Designing a minibinder against a bacterial methylated-DNA--protein-cysteine methyltransferase

Target sequence: MKFAYYKTDFDPDKTFIEIGYEKDFIKSIKLLDGISHKDEKSKISDKCFKELEEYFKGKRKKFTVKFKAHGTEFQEKCWKELLKIPYGQTKTYGQIAEEIKNPKAARAVGNANNKNPLWIIIPCHRVLGKNGSLTGYAGGLKIKEKLLKLEKENL

Starting binder: DDVPFEEERTREERIKDLFELLAEMFYDLEEVFKKNPGGDLEEEAMEVIEDYEEVFEDVIKKL

Computed backbone of the complex, before any changes:
Amino acid sequence: MKFAYYKTDFDPDKTFIEIGYEKDFIKSIKLLDGISHKDEKSKISDKCFKELEEYFKGKRKKFTVKFKAHGTEFQEKCWKELLKIPYGQTKTYGQIAEEIKNPKAARAVGNANNKNPLWIIIPCHRVLGKNGSLTGYAGGLKIKEKLLKLEKENL
Amino acid sequence: DDVPFEEERTREERIKDLFELLAEMFYDLEEVFKKNPGGDLEEEAMEVIEDYEEVFEDVIKKL
């Protein structure tokens, strides 16, 4: 797997976007405070970053870059359902649990949501706790709130 | 076709998934027990177990 790094001003502390890819597939997207791998920008990582820039500007609502998300079968079921949540909309952990036919598994869904390998492309920020709370987001509640505000403002 | 998710899993992969799910449940249970006494620890622990129960059954059923 190869990695590429791009600067971003989306967050004051985490100023790098790390894009992990293999062949023609994006495998990971992370917001980080530093670089830990060799920077190997390529055509596919540049395309991914360009689509992310368009998203941050409110110009892109859907991604076209090819990706693969690898995890447990349960994690991948959750991520498949997350991908169905439209831009500017939200669901609860409980609603996702119901859609994957494990209606009691809201906590397990939250854990799967936090293990999302593809920041933004798999829209884990669009999942809320009970009563619309911003709980359970691995990237931090401030980042989640900012992403939701961005989408609401560009409907 | 280039699908973004695994379409089929081996028995070996399902066993690995089961161990990962067990580790997640045990982590969540440990967090319940780390809380100060003052809540209903038994009720909270049972909620964690019930949350994962159907997920375990689904994995075991496919083994």

All structures and binding changes described here were computed predictions for each variant, and none was measured.

The first variant changed binder Val55 to Pro, in the second helix, where the valine rested against the target's Phe74. The swap likely made the binder far looser than the starting design. No reliable placement on the target emerged. Proline lacks the backbone NH that helical hydrogen bonding needs, so it probably distorted the helix. The starting sequence remained the working design.

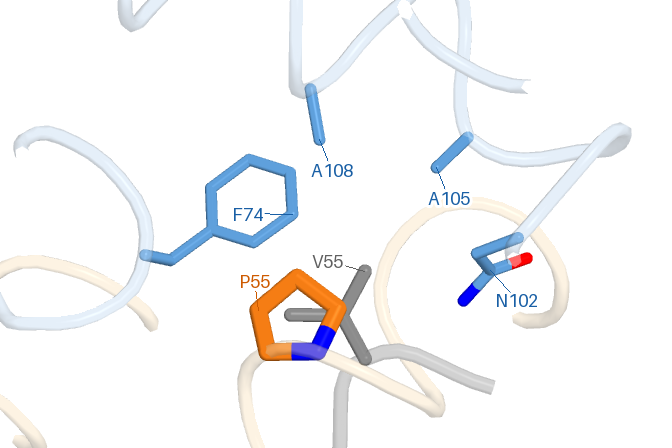
Binder Val55 to Pro near target Phe74, Asn102, Ala105 and Ala108, with the old side chain in gray, the new one in orange and target residues in blue. Each close-up shows one of several predicted models, with close polar atoms joined by dashes; the text counts only contacts that most of the models share.

The next variant combined Pro4 to Ile with Asp51 to Ser. Pro4, in the binder's N-terminal loop, lay against target Phe67 and made a backbone hydrogen bond with Ala69. Asp51, in the second helix, touched target Ala105 and Arg107 and hydrogen-bonded to the backbone from Ala106 to Ala108. Predicted binding went up, and this became the working design.

Ile4 met the target's Phe25 and Lys68 and paired its backbone with both Phe67 and Ala69, while binder Asp1 and Val3 picked up target Phe63 and Phe67, respectively. Ser51 kept the bonds to target Arg107 and Ala108. Replacing proline freed a backbone NH, which may have let the loop lie along the target like a strand, but neither swap was tested alone.

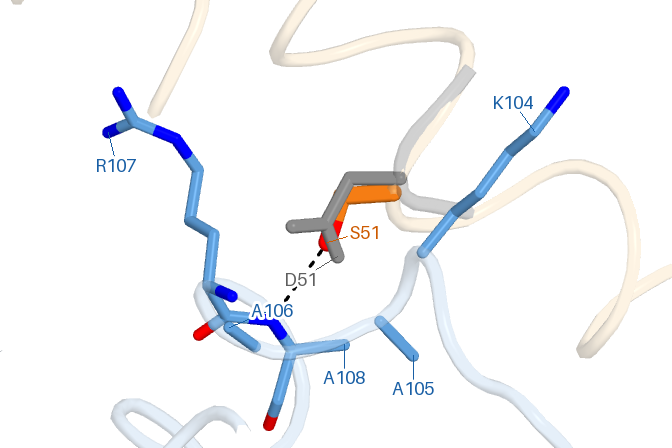
Binder Asp51 to Ser beside the target stretch from Lys104 to Ala108.

Met25 to Ala shortened a side chain in the binder's first helix that had no lasting contact with the target. Modeling suggested that the binder retained its affinity. Alanine made no contact either, so the position probably contributed little to the interface. The swap was not kept.

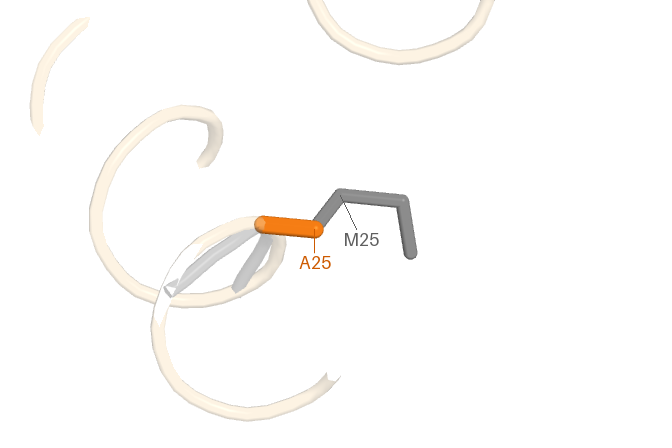
Binder Met25 to Ala, with no target residue near enough to show.

Val55 to Pro was then tried in the working design, where the valine still leaned on target Phe74. Against that baseline, it lowered predicted affinity and was dropped. Proline did reach Phe74, but binder Arg9 lost target Glu73 and Glu76, making new contacts with His70 and Gly71, and binder Arg14 lost its salt bridge to Glu73. A distorted helix may have disturbed these distant charge pairs.

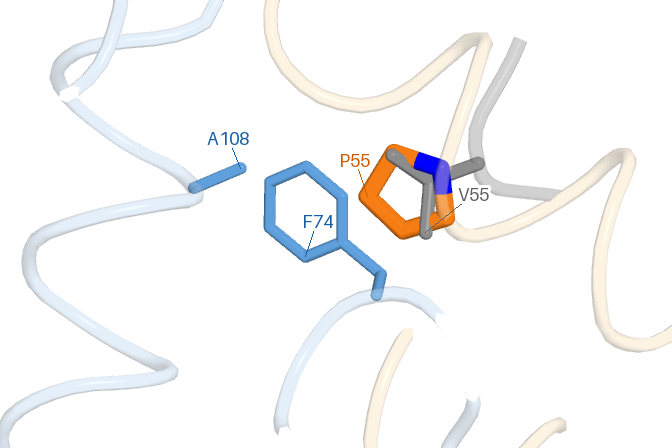
Binder Val55 to Pro near target Phe74 and Ala108, with the old binder overlaid on the new pose.

Glu7 to Gln removed a charge from the binder's N-terminal loop, at a residue that only grazed target Lys80. Predicted binding strength seemed level with the working design, which stayed as it was. Gln7 found no steady partner, and binder Glu20 lost its hydrogen bond to target Gln75. Neither interaction appeared to matter much.

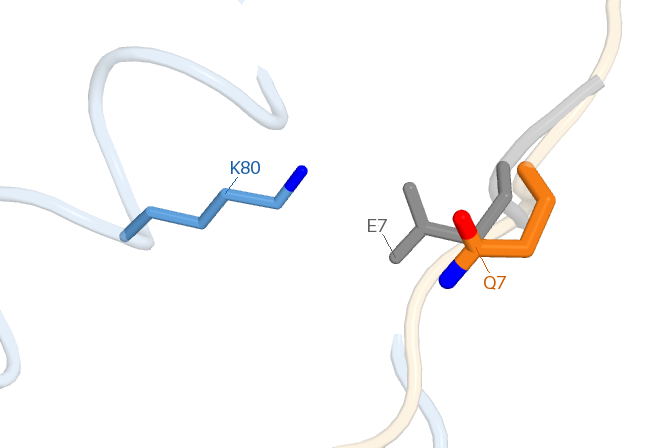
Binder Glu7 to Gln beside target Lys80.

Val3 to Pro and Ile4 to Leu were made together in the same loop. Val3 sat against target Phe67, Ala69 and Leu83, while Ile4 touched Phe25 and Lys68 and paired with the backbone of Phe67 and Ala69. The pair made modeled binding weaker and was set aside. Both new residues merely skimmed the target, the backbone pairing at position 4 vanished, and binder Asp1 left target Phe63. Proline's fixed geometry and leucine's weaker preference for an extended backbone could each have contributed.

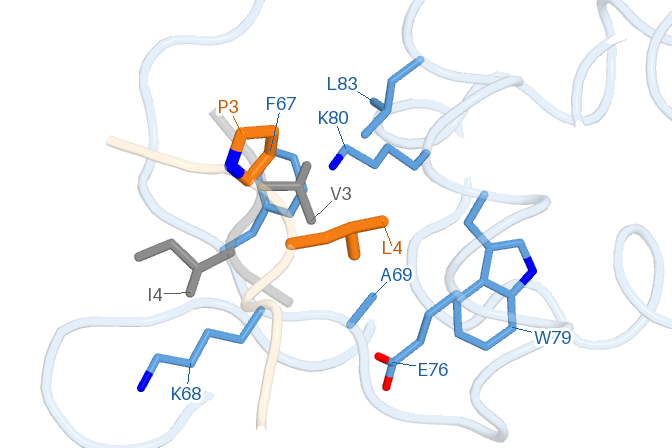
Binder Val3 to Pro and Ile4 to Leu near target Phe67, Lys68, Ala69 and Leu83.

Leu21 to Gln put a polar group on the binder's first helix, where leucine had been in slight contact with target Phe74. The swap likely left the binder neither tighter nor looser, and it was not adopted. Gln21 hydrogen-bonded to target Thr72, while binder Glu24 lost its bond to target Gln75. The gain and the loss may have canceled.

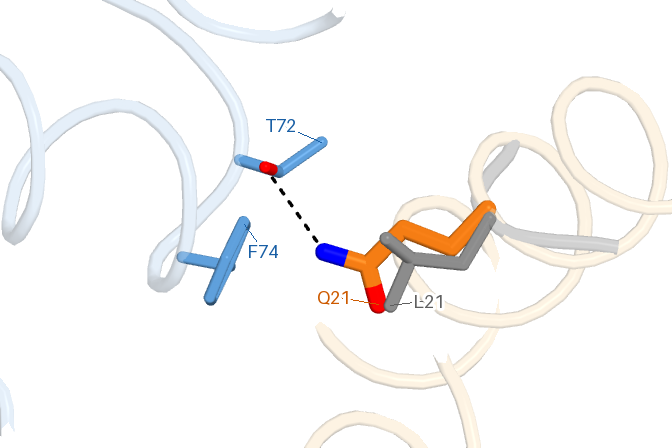
Binder Leu21 to Gln near target Thr72 and Phe74.

Asp2 to Tyr was paired with Tyr52 to Ile. Asp2, near the binder's N-terminus, brushed target Phe67, whereas Tyr52, in the second helix, rested on target Ala108 and hydrogen-bonded to Asn111. Predicted binding went down sharply, and neither swap was kept. The binder could not be placed with any certainty. Isoleucine has neither tyrosine's reach nor its hydroxyl, which made position 52 a plausible cause, though the bulky Tyr2 could not be excluded.

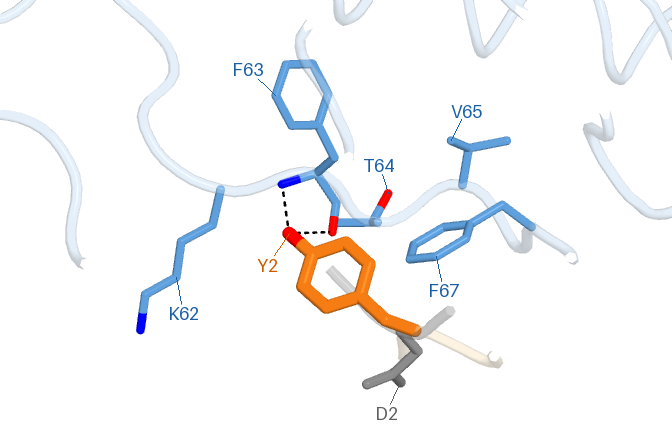
Binder Asp2 to Tyr near target Lys62, Phe63, Val65 and Phe67.

Glu50 to Ala trimmed a residue in the binder's second helix that only just reached target Lys104. Modeling suggested that affinity held steady, so the working design was unchanged. Alanine was just as marginal a neighbor of Lys104, and binder Glu47 lost a salt bridge with target Arg107. Both acids were probably peripheral to the interface.

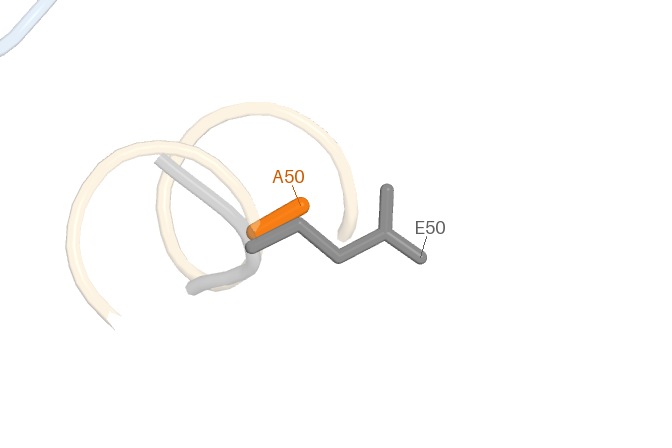
Binder Glu50 to Ala, with no target residue within drawing range.

Glu54 to Tyr came one turn further along that helix, where the glutamate lightly touched the target loop from Lys101 to Lys104. Relative to the working design, it reduced predicted affinity and was discarded. The ring settled against target Asn102 and Lys104, but binder Asp58 lost its hydrogen bond to Asn102, and binder Glu47 its salt bridge to target Arg107. A bulky neutral ring may have suited this lysine-bearing loop less well than an acid did.

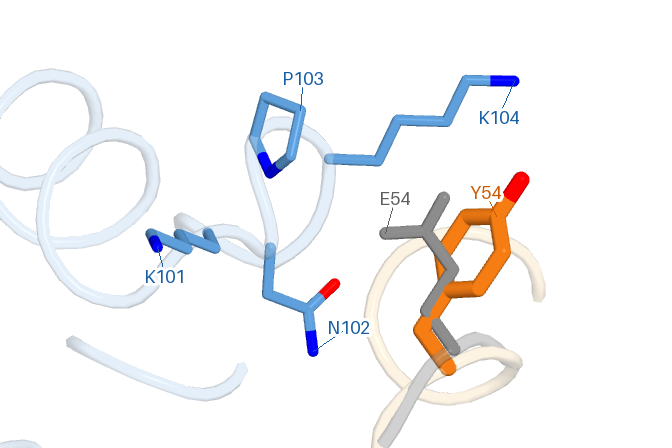
Binder Glu54 to Tyr against target Lys101, Asn102, Pro103 and Lys104.

Glu6 to Lys reversed a charge in the binder's N-terminal loop, where the glutamate had only glancing contact with target Ala69, His70 and Glu76. Predicted binding strength seemed far higher than before, and this variant became the working design.

Lys6 hydrogen-bonded through its backbone to target Glu76. Elsewhere, binder Leu21 closed onto target Phe74 and binder Asp28 and Glu44 formed salt bridges with target Arg107, though binder Glu20 let go of target Gln75. Lys6 made no salt bridge itself, so the likeliest explanation was relief of repulsion between a very acidic binder and Glu76. Its own contacts did not explain the distant gains.

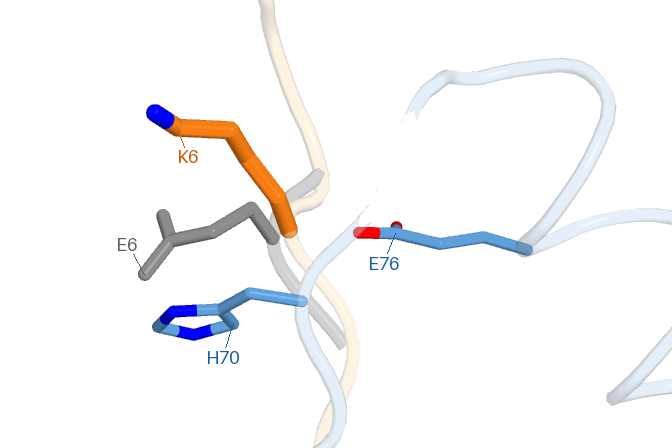
Binder Glu6 to Lys near target His70 and Glu76.

Glu44 to Lys and Ser51 to Glu both altered the binder's second helix. Glu44 formed a salt bridge with target Arg107, and Ser51 nestled against target Ala105 and Arg107, bonding to their backbones and that of Ala108. Together the swaps made modeled binding much weaker, and both were dropped.

Lys44 had no stable partner. Glu51 gained a salt bridge to target Arg107 but kept a backbone bond only to that residue. Binder Asp28 lost its bridge to Arg107, and binder Leu21 left target Phe74. Lysine may have been repelled by the arginine, and glutamate may have been too long for a site that had accepted aspartate and serine.

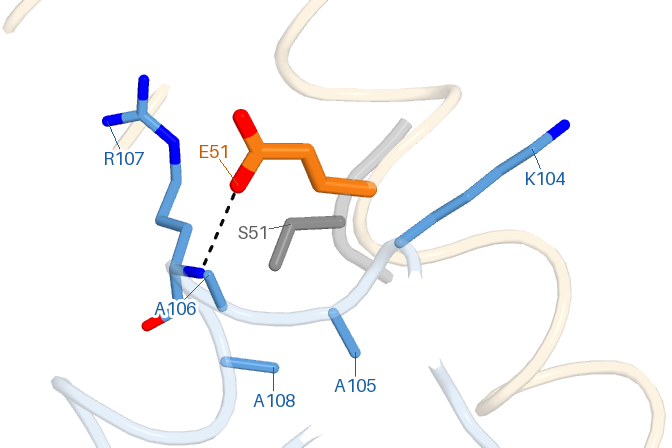
Binder Ser51 to Glu beside target Lys104 through Ala108.

Arg9 to Asp was combined with Glu20 to Met. Arg9, in the binder's N-terminal loop, bonded to the backbone of target Gly71, lay against Glu73 and formed a salt bridge with Glu76. Glu20, in the first helix, touched target Thr72. The pair likely made the binder far looser and was not carried forward.

Met20 still touched Thr72, but Asp9 lost the arginine's bonds and brought its negative charge close to target Glu73. Binder Arg14 also lost Glu73, and binder Glu24 moved from target Gln75 to Asn111 and Lys115. The charge reversal was the more probable cause, although it was not isolated.

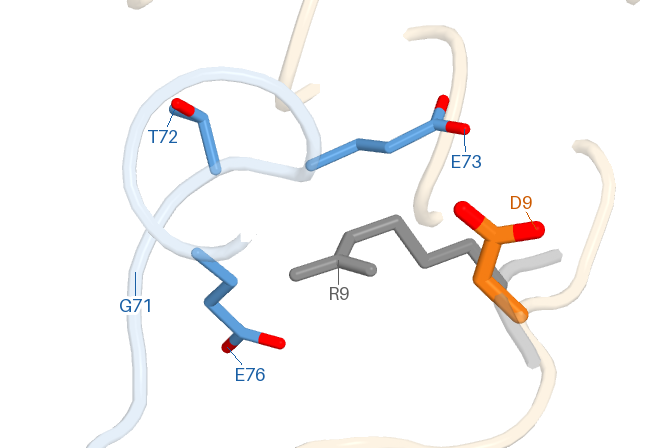
Binder Arg9 to Asp near target Gly71, Thr72, Glu73 and Glu76.

Val3 to Glu and Leu63 to Ile changed opposite ends of the binder. Val3 lay against target Phe67 and Leu83, and Leu63 had no regular target contact. Predicted binding stayed put, as did the working design. Glu3 only brushed target Lys68, and Ile63 remained free. Binder Asp1 and Asp2 lost their hold on target Phe63 and Phe67, while binder Ile4 gained contact with Phe67. The first three residues thus seemed dispensable as contacts, perhaps because Ile4 compensated.

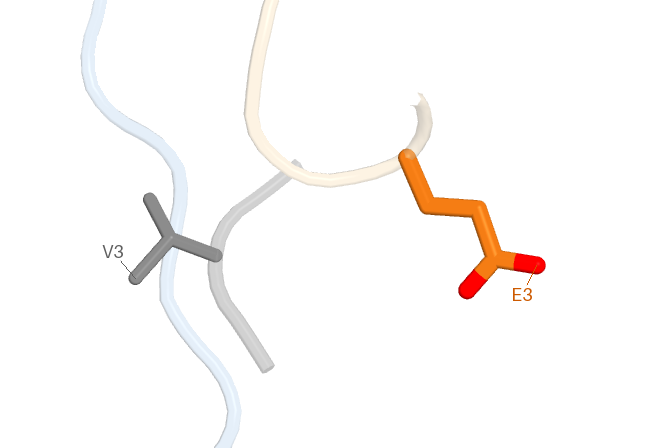
Binder Val3 to Glu, with the old binder overlaid on the new pose and no target residue close enough to show.

Val55 to Pro was next paired with Leu63 to Ile, replacing the valine against target Phe74 and the binder's uncontacted last residue. Modeling suggested a large loss of affinity, and the pair was rejected. Pro55 still touched Phe74 and Ile63 made no steady contact, but the binder shifted. Its Asp1 and Asp2 released target Phe63 and Phe67, while its Glu7 and Arg9 moved against target His70. Since Ile63 had been tolerated in the previous variant, suspicion fell on the proline.

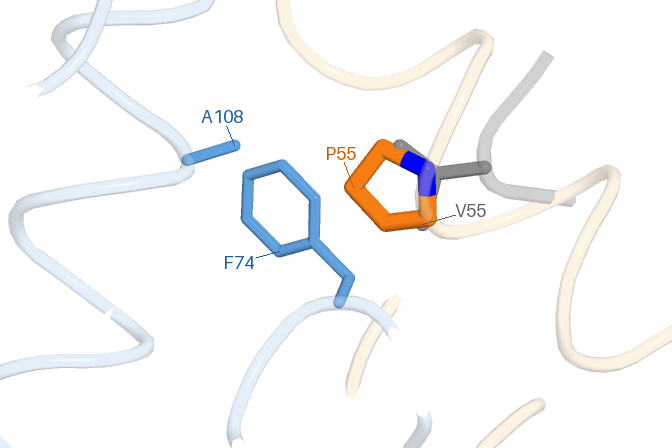
Binder Val55 to Pro, from the two-swap variant, near target Phe74 and Ala108, with the old binder laid over the new pose.

Val55 to Pro was also made alone in the Lys6 working design, again replacing the valine beside target Phe74. Against that baseline, it greatly lowered predicted affinity and was not kept. The binder again shifted, with the same contacts gained and lost, so Ile63 was not needed for the effect. Proline's continued contact with Phe74 suggested that the problem lay in the helix backbone.

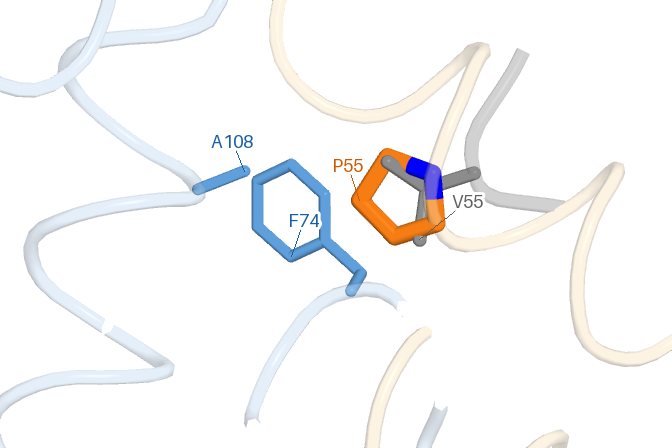
Binder Val55 to Pro as a single swap near target Phe74 and Ala108, with the old binder superposed on the new pose.

The best design overall carried Pro4 to Ile, Glu6 to Lys and Asp51 to Ser. It had a confidently modeled interface and was predicted to bind far better than the starting binder.

Final binder: DDVIFKEERTREERIKDLFELLAEMFYDLEEVFKKNPGGDLEEEAMEVIESYEEVFEDVIKKL

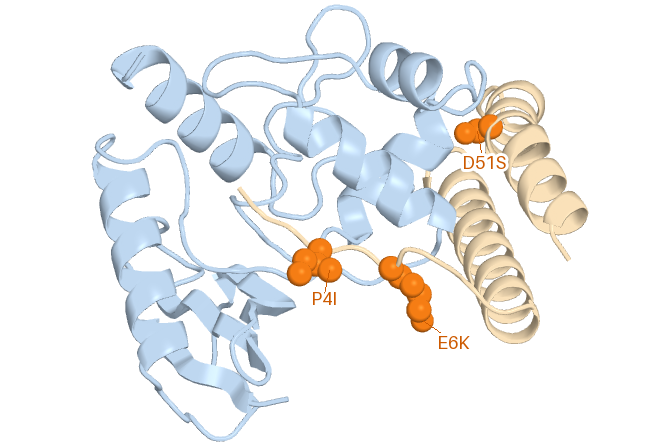
The whole final complex, with the target in pale blue, the binder in pale orange and the side chains that differ from the start as orange spheres.

For this target, the predictions favored an N-terminal loop with isoleucine at binder position 4, its backbone paired with target Phe67 and Ala69. Binder Phe5, never varied, lay among target Ala69, Trp79, Lys80 and Leu83. The acidic patch at target Glu73 and Glu76 favored positive charge, supplied by binder Lys6, Arg9 and Arg14, with the clearest evidence at position 6.

Around target Arg107, the favored design had acids at binder positions 28 and 44, a small hydrogen-bonding residue at 51, and Tyr52 reaching target Asn111, though those that were changed were changed only in pairs. Binder Val55 and Leu21 covered target Phe74. Positions 3, 7, 21, 25, 50 and 63 each tolerated a swap without predicted gain. The predictions argued against proline at 55, tyrosine at 54 and an acid at 6 and, less certainly, against an acid at 9, lysine at 44, a long side chain at 51 or loss of the backbone pairing at 4.